# A minibinder against a Bacillota DNA-binding protein

The starting design is an 85-residue helical minibinder, set against a DNA-binding protein from Bacillota. All structures and binding effects here are computed, and only experiments could confirm them.

Target sequence: MKYLSTTQAAERWGLSARRVAILCEQERIAGAQKAGNNWIIPDDAQKPADARIKSGKYIKAKEEDAQ

Starting binder: SKLARRFRIGLEQYKDNITVPDIEDNVSDLASVAKTDREEARKALKELGKIILHSYRKNGKEPEERERYMELMRRFELIRRSVYQ

Co-folded model of the target and the binder:
């Protein structure tokens, strides 16, 4: 299987499926895609690190990059 | 499946990547399980205690994070008391 459900990713990472869905909505999981009402997550995706951005600066929206 | 197993995986496999929101979510689920399955809650509470301690030792000295950890510990203790009565 190349993709995981939120439940499967949650089991792998030791999280709730609810937490994984939130991370997907926040675009914190690379390659996650919404398929209908469900998320599918690449089976090689990494558990996101702390979203805390460097000291005193907030990068809530990803700046548009050239890549 | 079992909450204790979920918490154990989170700590053992991802101990260097445990965020406060992850812990907040775990505390919420523990509180829920404590109301319906005290045996599972007791097992999960032991594992969550390890998670909180590890995360606090790593990040809890930071002033911005200290209050968040104090609140997590407060919530955790309330659940612990309810489960061991």
């Amino acid at each position: 299987m190349k993709y995981l459900s939120t439940t499967q990713a949650a089991e792998r990472w030791g999280l709730s499926a609810r937490r994984v869905a939130i991370l997907c909505e926040q675009e914190r999981i690379a390659g996650a895609q919404k398929a209908g009402n469900n998320w599918i997550i690449p089976d090689d995706a990494q558990k996101p690190a702390d979203a805390r951005i460097k000291s005193g600066k907030y990068i809530k929206a990803k700046e548009e990059d050239a890549q | 499946s079992k909450l204790a197993r979920r918490f154990r995986i989170g700590l053992e496999q991802y101990k260097d990547n445990i965020t406060v929101p992850d812990i907040e979510d775990n505390v919420s689920d523990l509180a829920s399980v404590a109301k319906t399955d005290r045996e599972e809650a007791r097992k999960a509470l032991k594992e969550l205690g390890k998670i909180i301690l590890h995360s606090y030792r790593k990040n809890g000295k930071e002033p911005e994070e200290r209050e968040r950890y104090m609140e997590l510990m407060r919530r955790f203790e309330l659940i612990r008391r309810s489960v061991y009565q």

Binder helix 1 lies along a target loop, with R6 against target G14, L15 and S16, I9 against target G14, and Y14 against target W13 and K47. In the binder loop that follows, N17 hydrogen-bonds to target K47 and P48, and T19 rests on target D50.

Helix 2 presents an acidic face: binder D22 forms salt bridges with target R19 and K47, while D25 and D29 pair with target R18. On helix 4, binder E65 pairs with target R52, and binder R68 brings a like charge close to that same arginine.

Each mutant is compared with the parent, meaning the best design so far.

## Helix 1 and the acidic contacts

The predicted outcome of Y14W + D29Q is a large loss of binding. The mutant cannot be placed reliably on the target, so its contacts are unknown. Tryptophan may be too bulky beside target W13 and K47, and glutamine lacks the charge that pairs binder D29 with target R18. Either could be responsible.

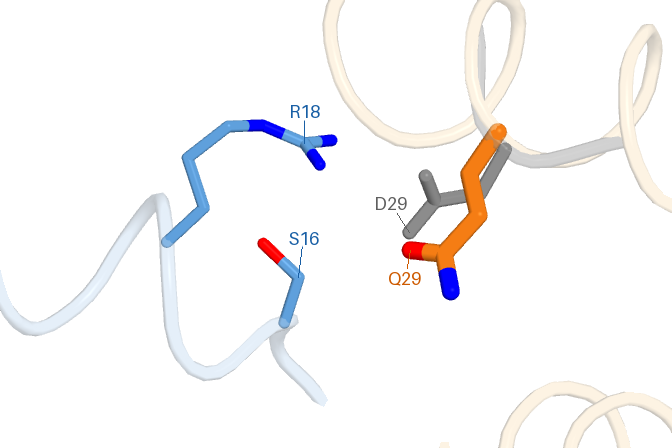
D29Q overlaid on the parent's pose near target S16 and R18, with the old side chain gray, the new one orange and target residues blue. Dashes in these pictures mark polar contacts in a single prediction; the description keeps to bonds found in a majority of the models.

Introduced into the parent, Y14W + T19D + E65D produces a steep drop in computed binding, again with no trustworthy placement. Y14W is common to both mutants, which makes it suspect without isolating it. T19D also puts a negative charge beside target D50, and E65D shortens the reach toward target R52.

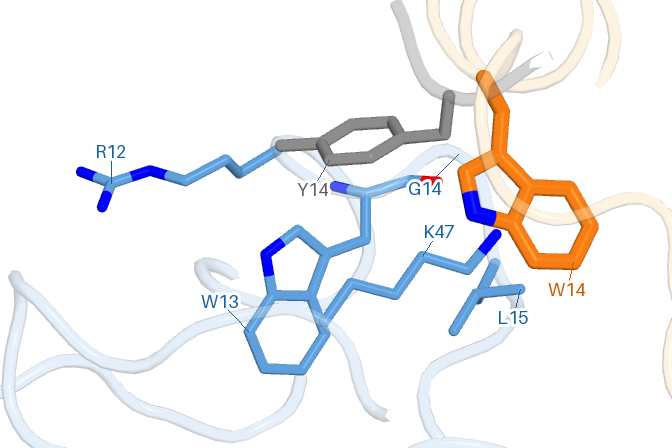
Y14W overlaid on the parent's pose, with target R12, W13, G14, L15 and K47.

Carrying Y14N + V27I, the binder is expected to attach far less firmly. Asparagine removes the ring that lies against target W13 and K47. Binder V27 has no lasting contact with the target, so isoleucine might act through the binder's own fold. With the binding mode uncertain, the effects cannot be separated.

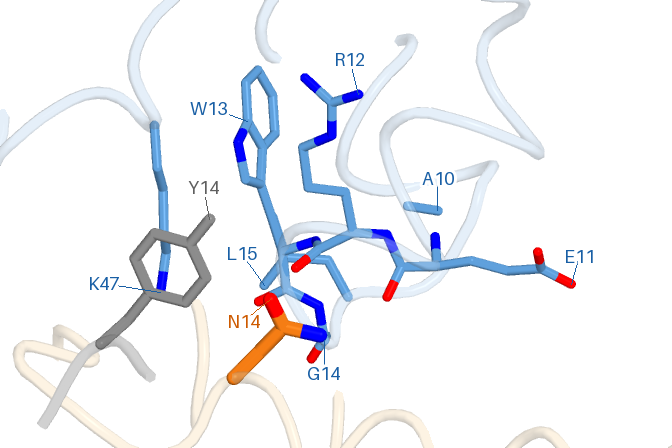
Y14N overlaid on the parent's pose, with target A10 through L15 and K47.

## The binder loop and its flanking helices

With N17S + P21G + E65L in place, predicted binding rises sharply. Binder S17 keeps the backbone hydrogen bond to target K47 and the contact with A49, but gives up asparagine's bonds to the backbone of target K47 and P48. Binder G21, like the proline, only grazes target R19. L65 loses the salt bridge to target R52 and just brushes target Q67.

Meanwhile, binder T19 gains a hydrogen bond to target R19 and settles against target A49. A smaller residue at 17 and a more flexible backbone at 21 may let the loop seat better, though no single mutation can be credited. This mutant becomes the parent.

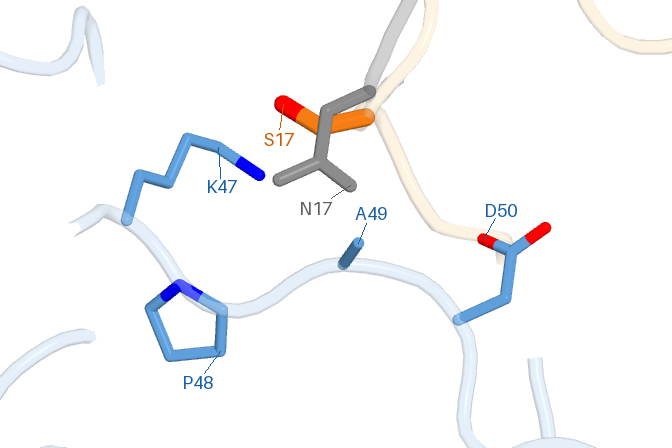
N17S beside target K47, P48, A49 and D50.

The outcome of I18V + G21S + L65T is a large predicted loss of binding. The direct contacts change little: binder positions 18 and 21 still only skim target K47 and R19, respectively, and T65 drops the faint touch on target Q67. However, the binder moves, and its T19 loses the hydrogen bond to target R19. These positions may matter through how they set the loop.

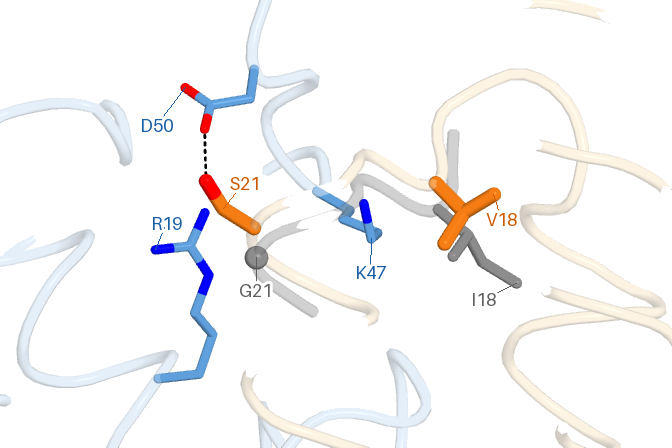
G21S and I18V, with target R19, K47 and D50.

Introduced into the parent, G10M + Y14N produces a gain in modelled binding. Binder G10 only grazes target W13 and G14, whereas methionine lies against target G14, where the lack of a side chain leaves backbone accessible. Binder N14 retains the contacts with target W13 and K47 and adds hydrogen bonds to the backbone of target R12 and W13.

The binder also repositions, so that its N26 hydrogen-bonds to the backbone of target G14 and its R68 to that of target R52. Y14N fares badly alongside V27I in the starting design, so its value may depend on its companions. Both mutations are carried forward in the new parent.

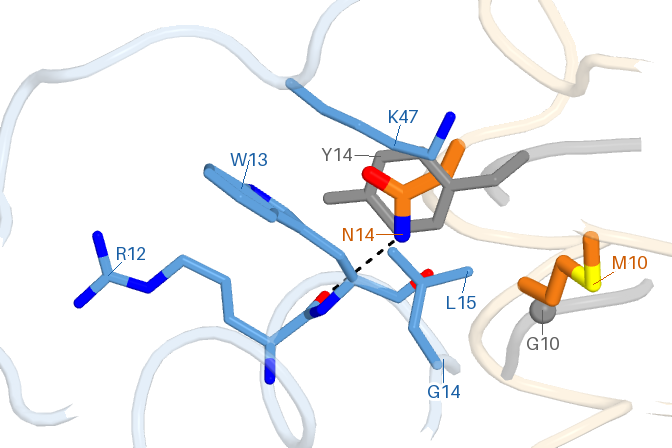
Y14N and G10M, with target R12, W13, G14, L15 and K47.

## The interface rim and the helix 2 face

Carrying K58R + E62V, the binder is predicted to attach less firmly. Neither position holds a persistent target contact before or after. The binder nevertheless shifts: its M10 gains target L15, but its T19 leaves target A51, its E64 leaves target I53, and its N26 loses the bond to target G14. These losses may account for the decline, though their link to the mutations is unclear.

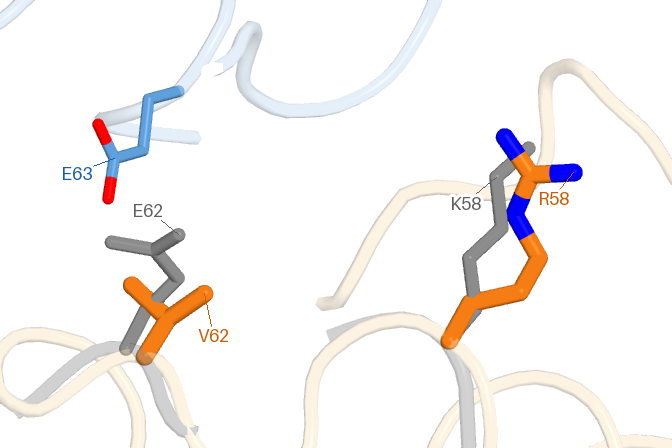
E62V and K58R near target E63, with the parent overlaid on the mutant's pose.

With K58R + S82A in place, computed binding stays about level, and the parent is kept. Neither site engages the target. The binder again slides, losing the contacts of its T19 with target A51 and its E64 with target I53, along with its R68 bond to target R52. Binder N26 keeps its bond this time, which may explain the milder result. K58R is evidently tolerable in this pairing.

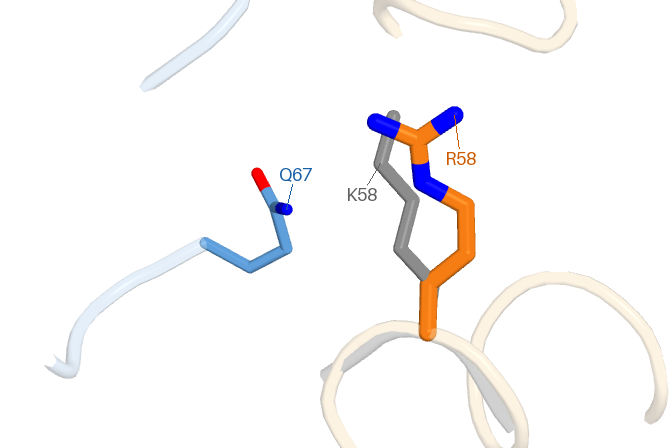
K58R near target Q67, with the parent overlaid on the mutant's pose.

The computed outcome of N26L + D29E is a large loss of binding, with no dependable model of the complex. Leucine's side chain cannot replace the hydrogen bond from binder N26 to the backbone of target G14. Glutamate preserves the charge facing target R18, but its extra length may alter the salt bridge.

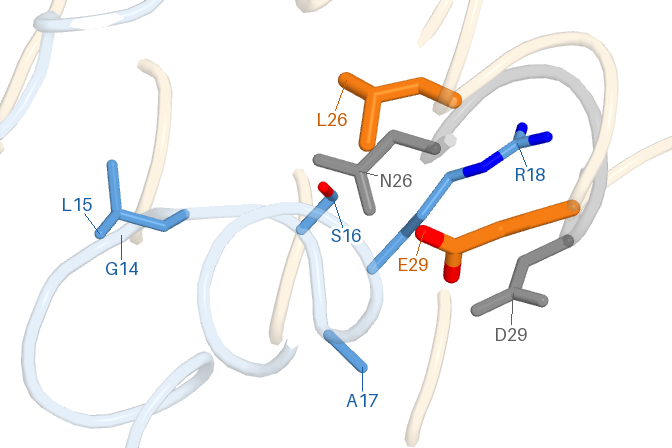
N26L and D29E, with target G14, L15, S16, A17 and R18.

Introduced into the parent, Q13W + D22I + N26H produces a severe loss in predicted binding and leaves the placement unresolved. Isoleucine cannot form the salt bridges of binder D22 with target R19 and K47, a plausible cause. Histidine also changes the geometry facing target G14, and tryptophan adds bulk where binder Q13 only brushes target R12.

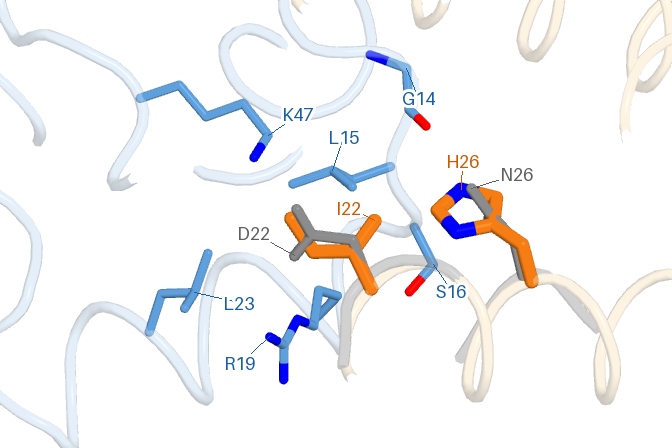
D22I and N26H overlaid on the parent's pose, with target G14, L15, S16, R19, L23 and K47.

Carrying N59H + E62V, the binder is expected to attach about as firmly as the parent, which is retained. Both positions gain contacts: binder H59 meets target A61, and binder V62 meets target I59. This extra surface at the rim brings no apparent benefit. Since E62V is tolerated here, the decline with K58R + E62V may belong to that combination.

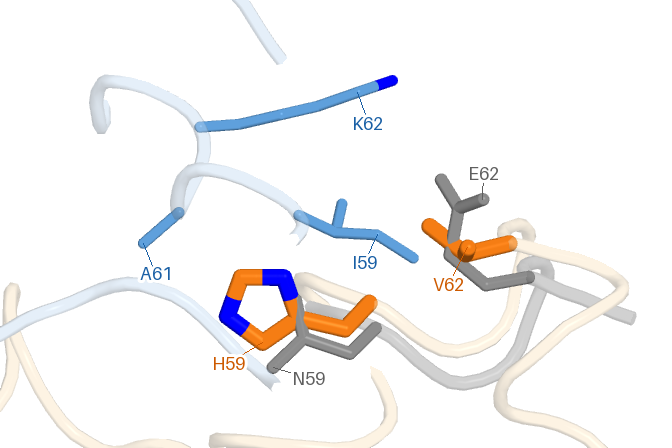
N59H and E62V, with target I59, A61 and K62.

## Helices 1 and 4 and their surroundings

With M10F + Q13N + M73F in place, modelled binding falls steeply. Binder F10 extends methionine's contact with target G14 to L15 and K47, binder N13 hydrogen-bonds to the backbone of target R12, and F73 stays clear of the target. Binder R6 also gains a bond to the backbone of target G14.

As the binder moves, however, its N14 loses both the bond to target R12 and its close fit against target W13, and its T19 leaves target A51. The new contacts seem to displace more useful ones, perhaps because the rigid ring at 10 pushes helix 1 out of position.

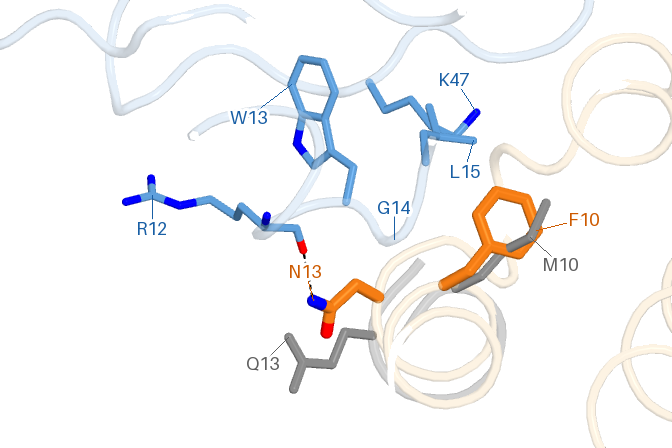
M10F and Q13N beside target R12, W13, G14, L15 and K47, with the parent overlaid on the mutant's pose.

The outcome of R6Y + N26Q is a large predicted loss of binding, and no credible binding mode emerges. Tyrosine may not follow target G14, L15 and S16 as the flexible binder R6 does. Glutamine keeps the amide of binder N26 but may overshoot the backbone of target G14.

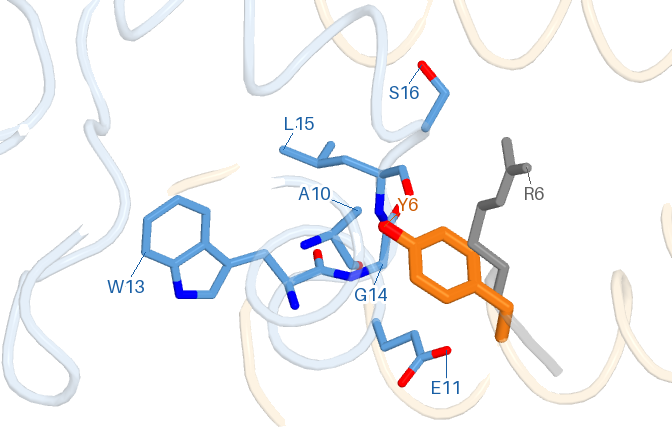
R6Y overlaid on the parent's pose, with target A10, E11 and W13 through S16.

Introduced into the parent, L65I + R68Y produces a large loss in computed binding. Binder L65, which in this parent rests on target I59, gives way to an isoleucine lying against target I53. Binder Y68 only grazes target I53 and lacks arginine's bond to the backbone of target R52.

Farther away, binder M10 gains target L15, but binder T19 leaves target D50 and binder N26 loses its bond to target G14. Changes on helix 4 thus appear to spread across the interface.

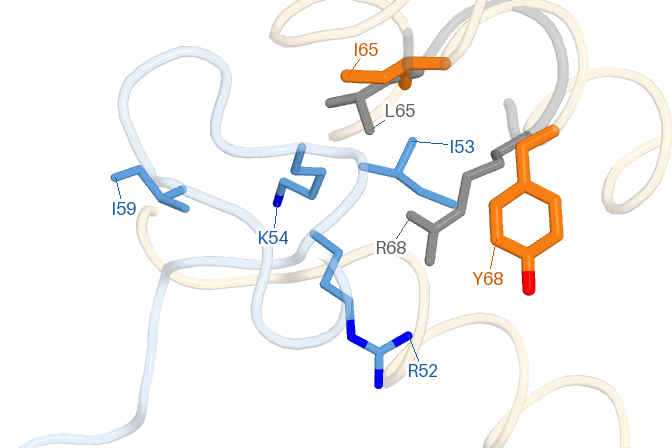
L65I and R68Y, with target R52, I53, K54 and I59.

Carrying I9T + D29S, the binder is predicted to attach much less firmly, and its position becomes uncertain. Threonine offers less nonpolar surface than binder I9 to cover target G14, and serine cannot form a salt bridge with target R18. Either loss could explain the result.

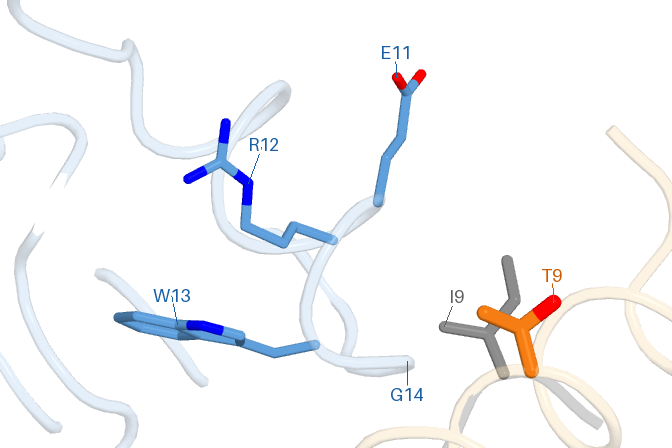
I9T overlaid on the parent's pose, with target E11, R12, W13 and G14.

With K35R + N59H + E71A in place, predicted binding stays about level, so the parent stands. None of these binder positions maintains contact with the target before or after, which fits the neutral result. Binder H59 does not hold the contact with target A61 that it makes alongside V62.

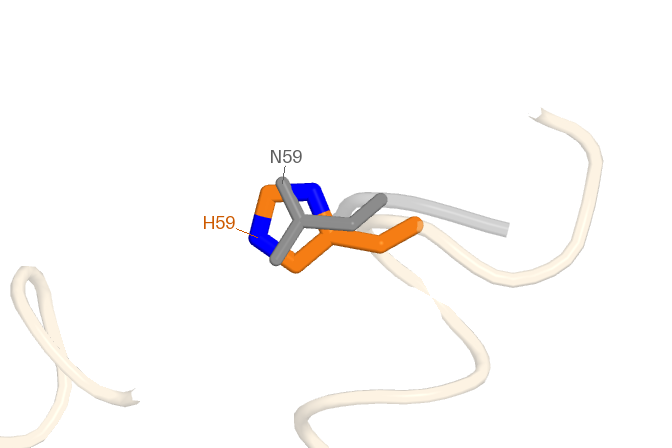
N59H, with no target residue near enough to be drawn.

## What the target wants from a binder

The best design is the starting binder with G10M + Y14N + N17S + P21G + E65L. It is predicted to bind far better than the start, through a confidently modelled interface.

Final binder: SKLARRFRIMLEQNKDSITVGDIEDNVSDLASVAKTDREEARKALKELGKIILHSYRKNGKEPELRERYMELMRRFELIRRSVYQ

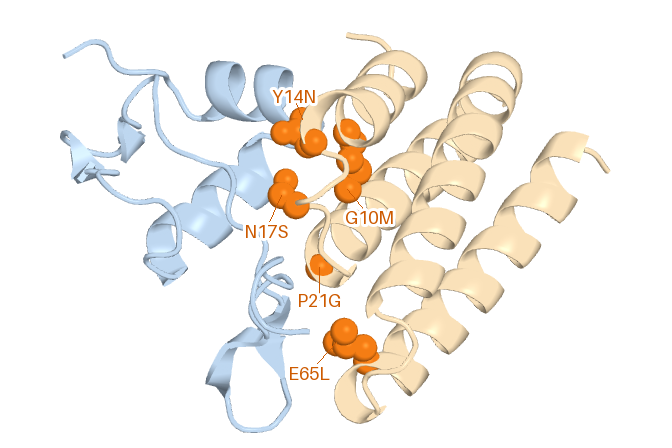
The whole final complex, with the target pale blue, the binder pale orange and side chains that differ from the start as orange spheres.

The predictions favor close coverage of the target loop around G14, using flexible or aliphatic side chains at binder R6, I9 and M10. They also favor short amides aimed at exposed backbone: binder N14 toward target R12 and W13, and binder N26 toward target G14. Target R18, R19 and K47 are best met by the aspartates at binder positions 22, 25 and 29.

The favored loop has small polar residues, with binder S17 at target K47 and A49 and binder T19 along target A49 to A51, followed by glycine at 21. On helix 4, binder E64 and L65 lie against target I53 and I59, while binder R68 reaches the backbone of target R52. The starting salt bridge to that arginine appears dispensable.

The predictions argue against new aromatic rings at binder positions 6, 10 and 68, tryptophan at 14, and replacing D22, N26 or D29, even conservatively. Each warning rests on mutants with several changes, so individual blame remains uncertain. Extra contacts at the rim offer no predicted gain, and added contacts near the center appear unhelpful when they unseat the existing backbone hydrogen bonds.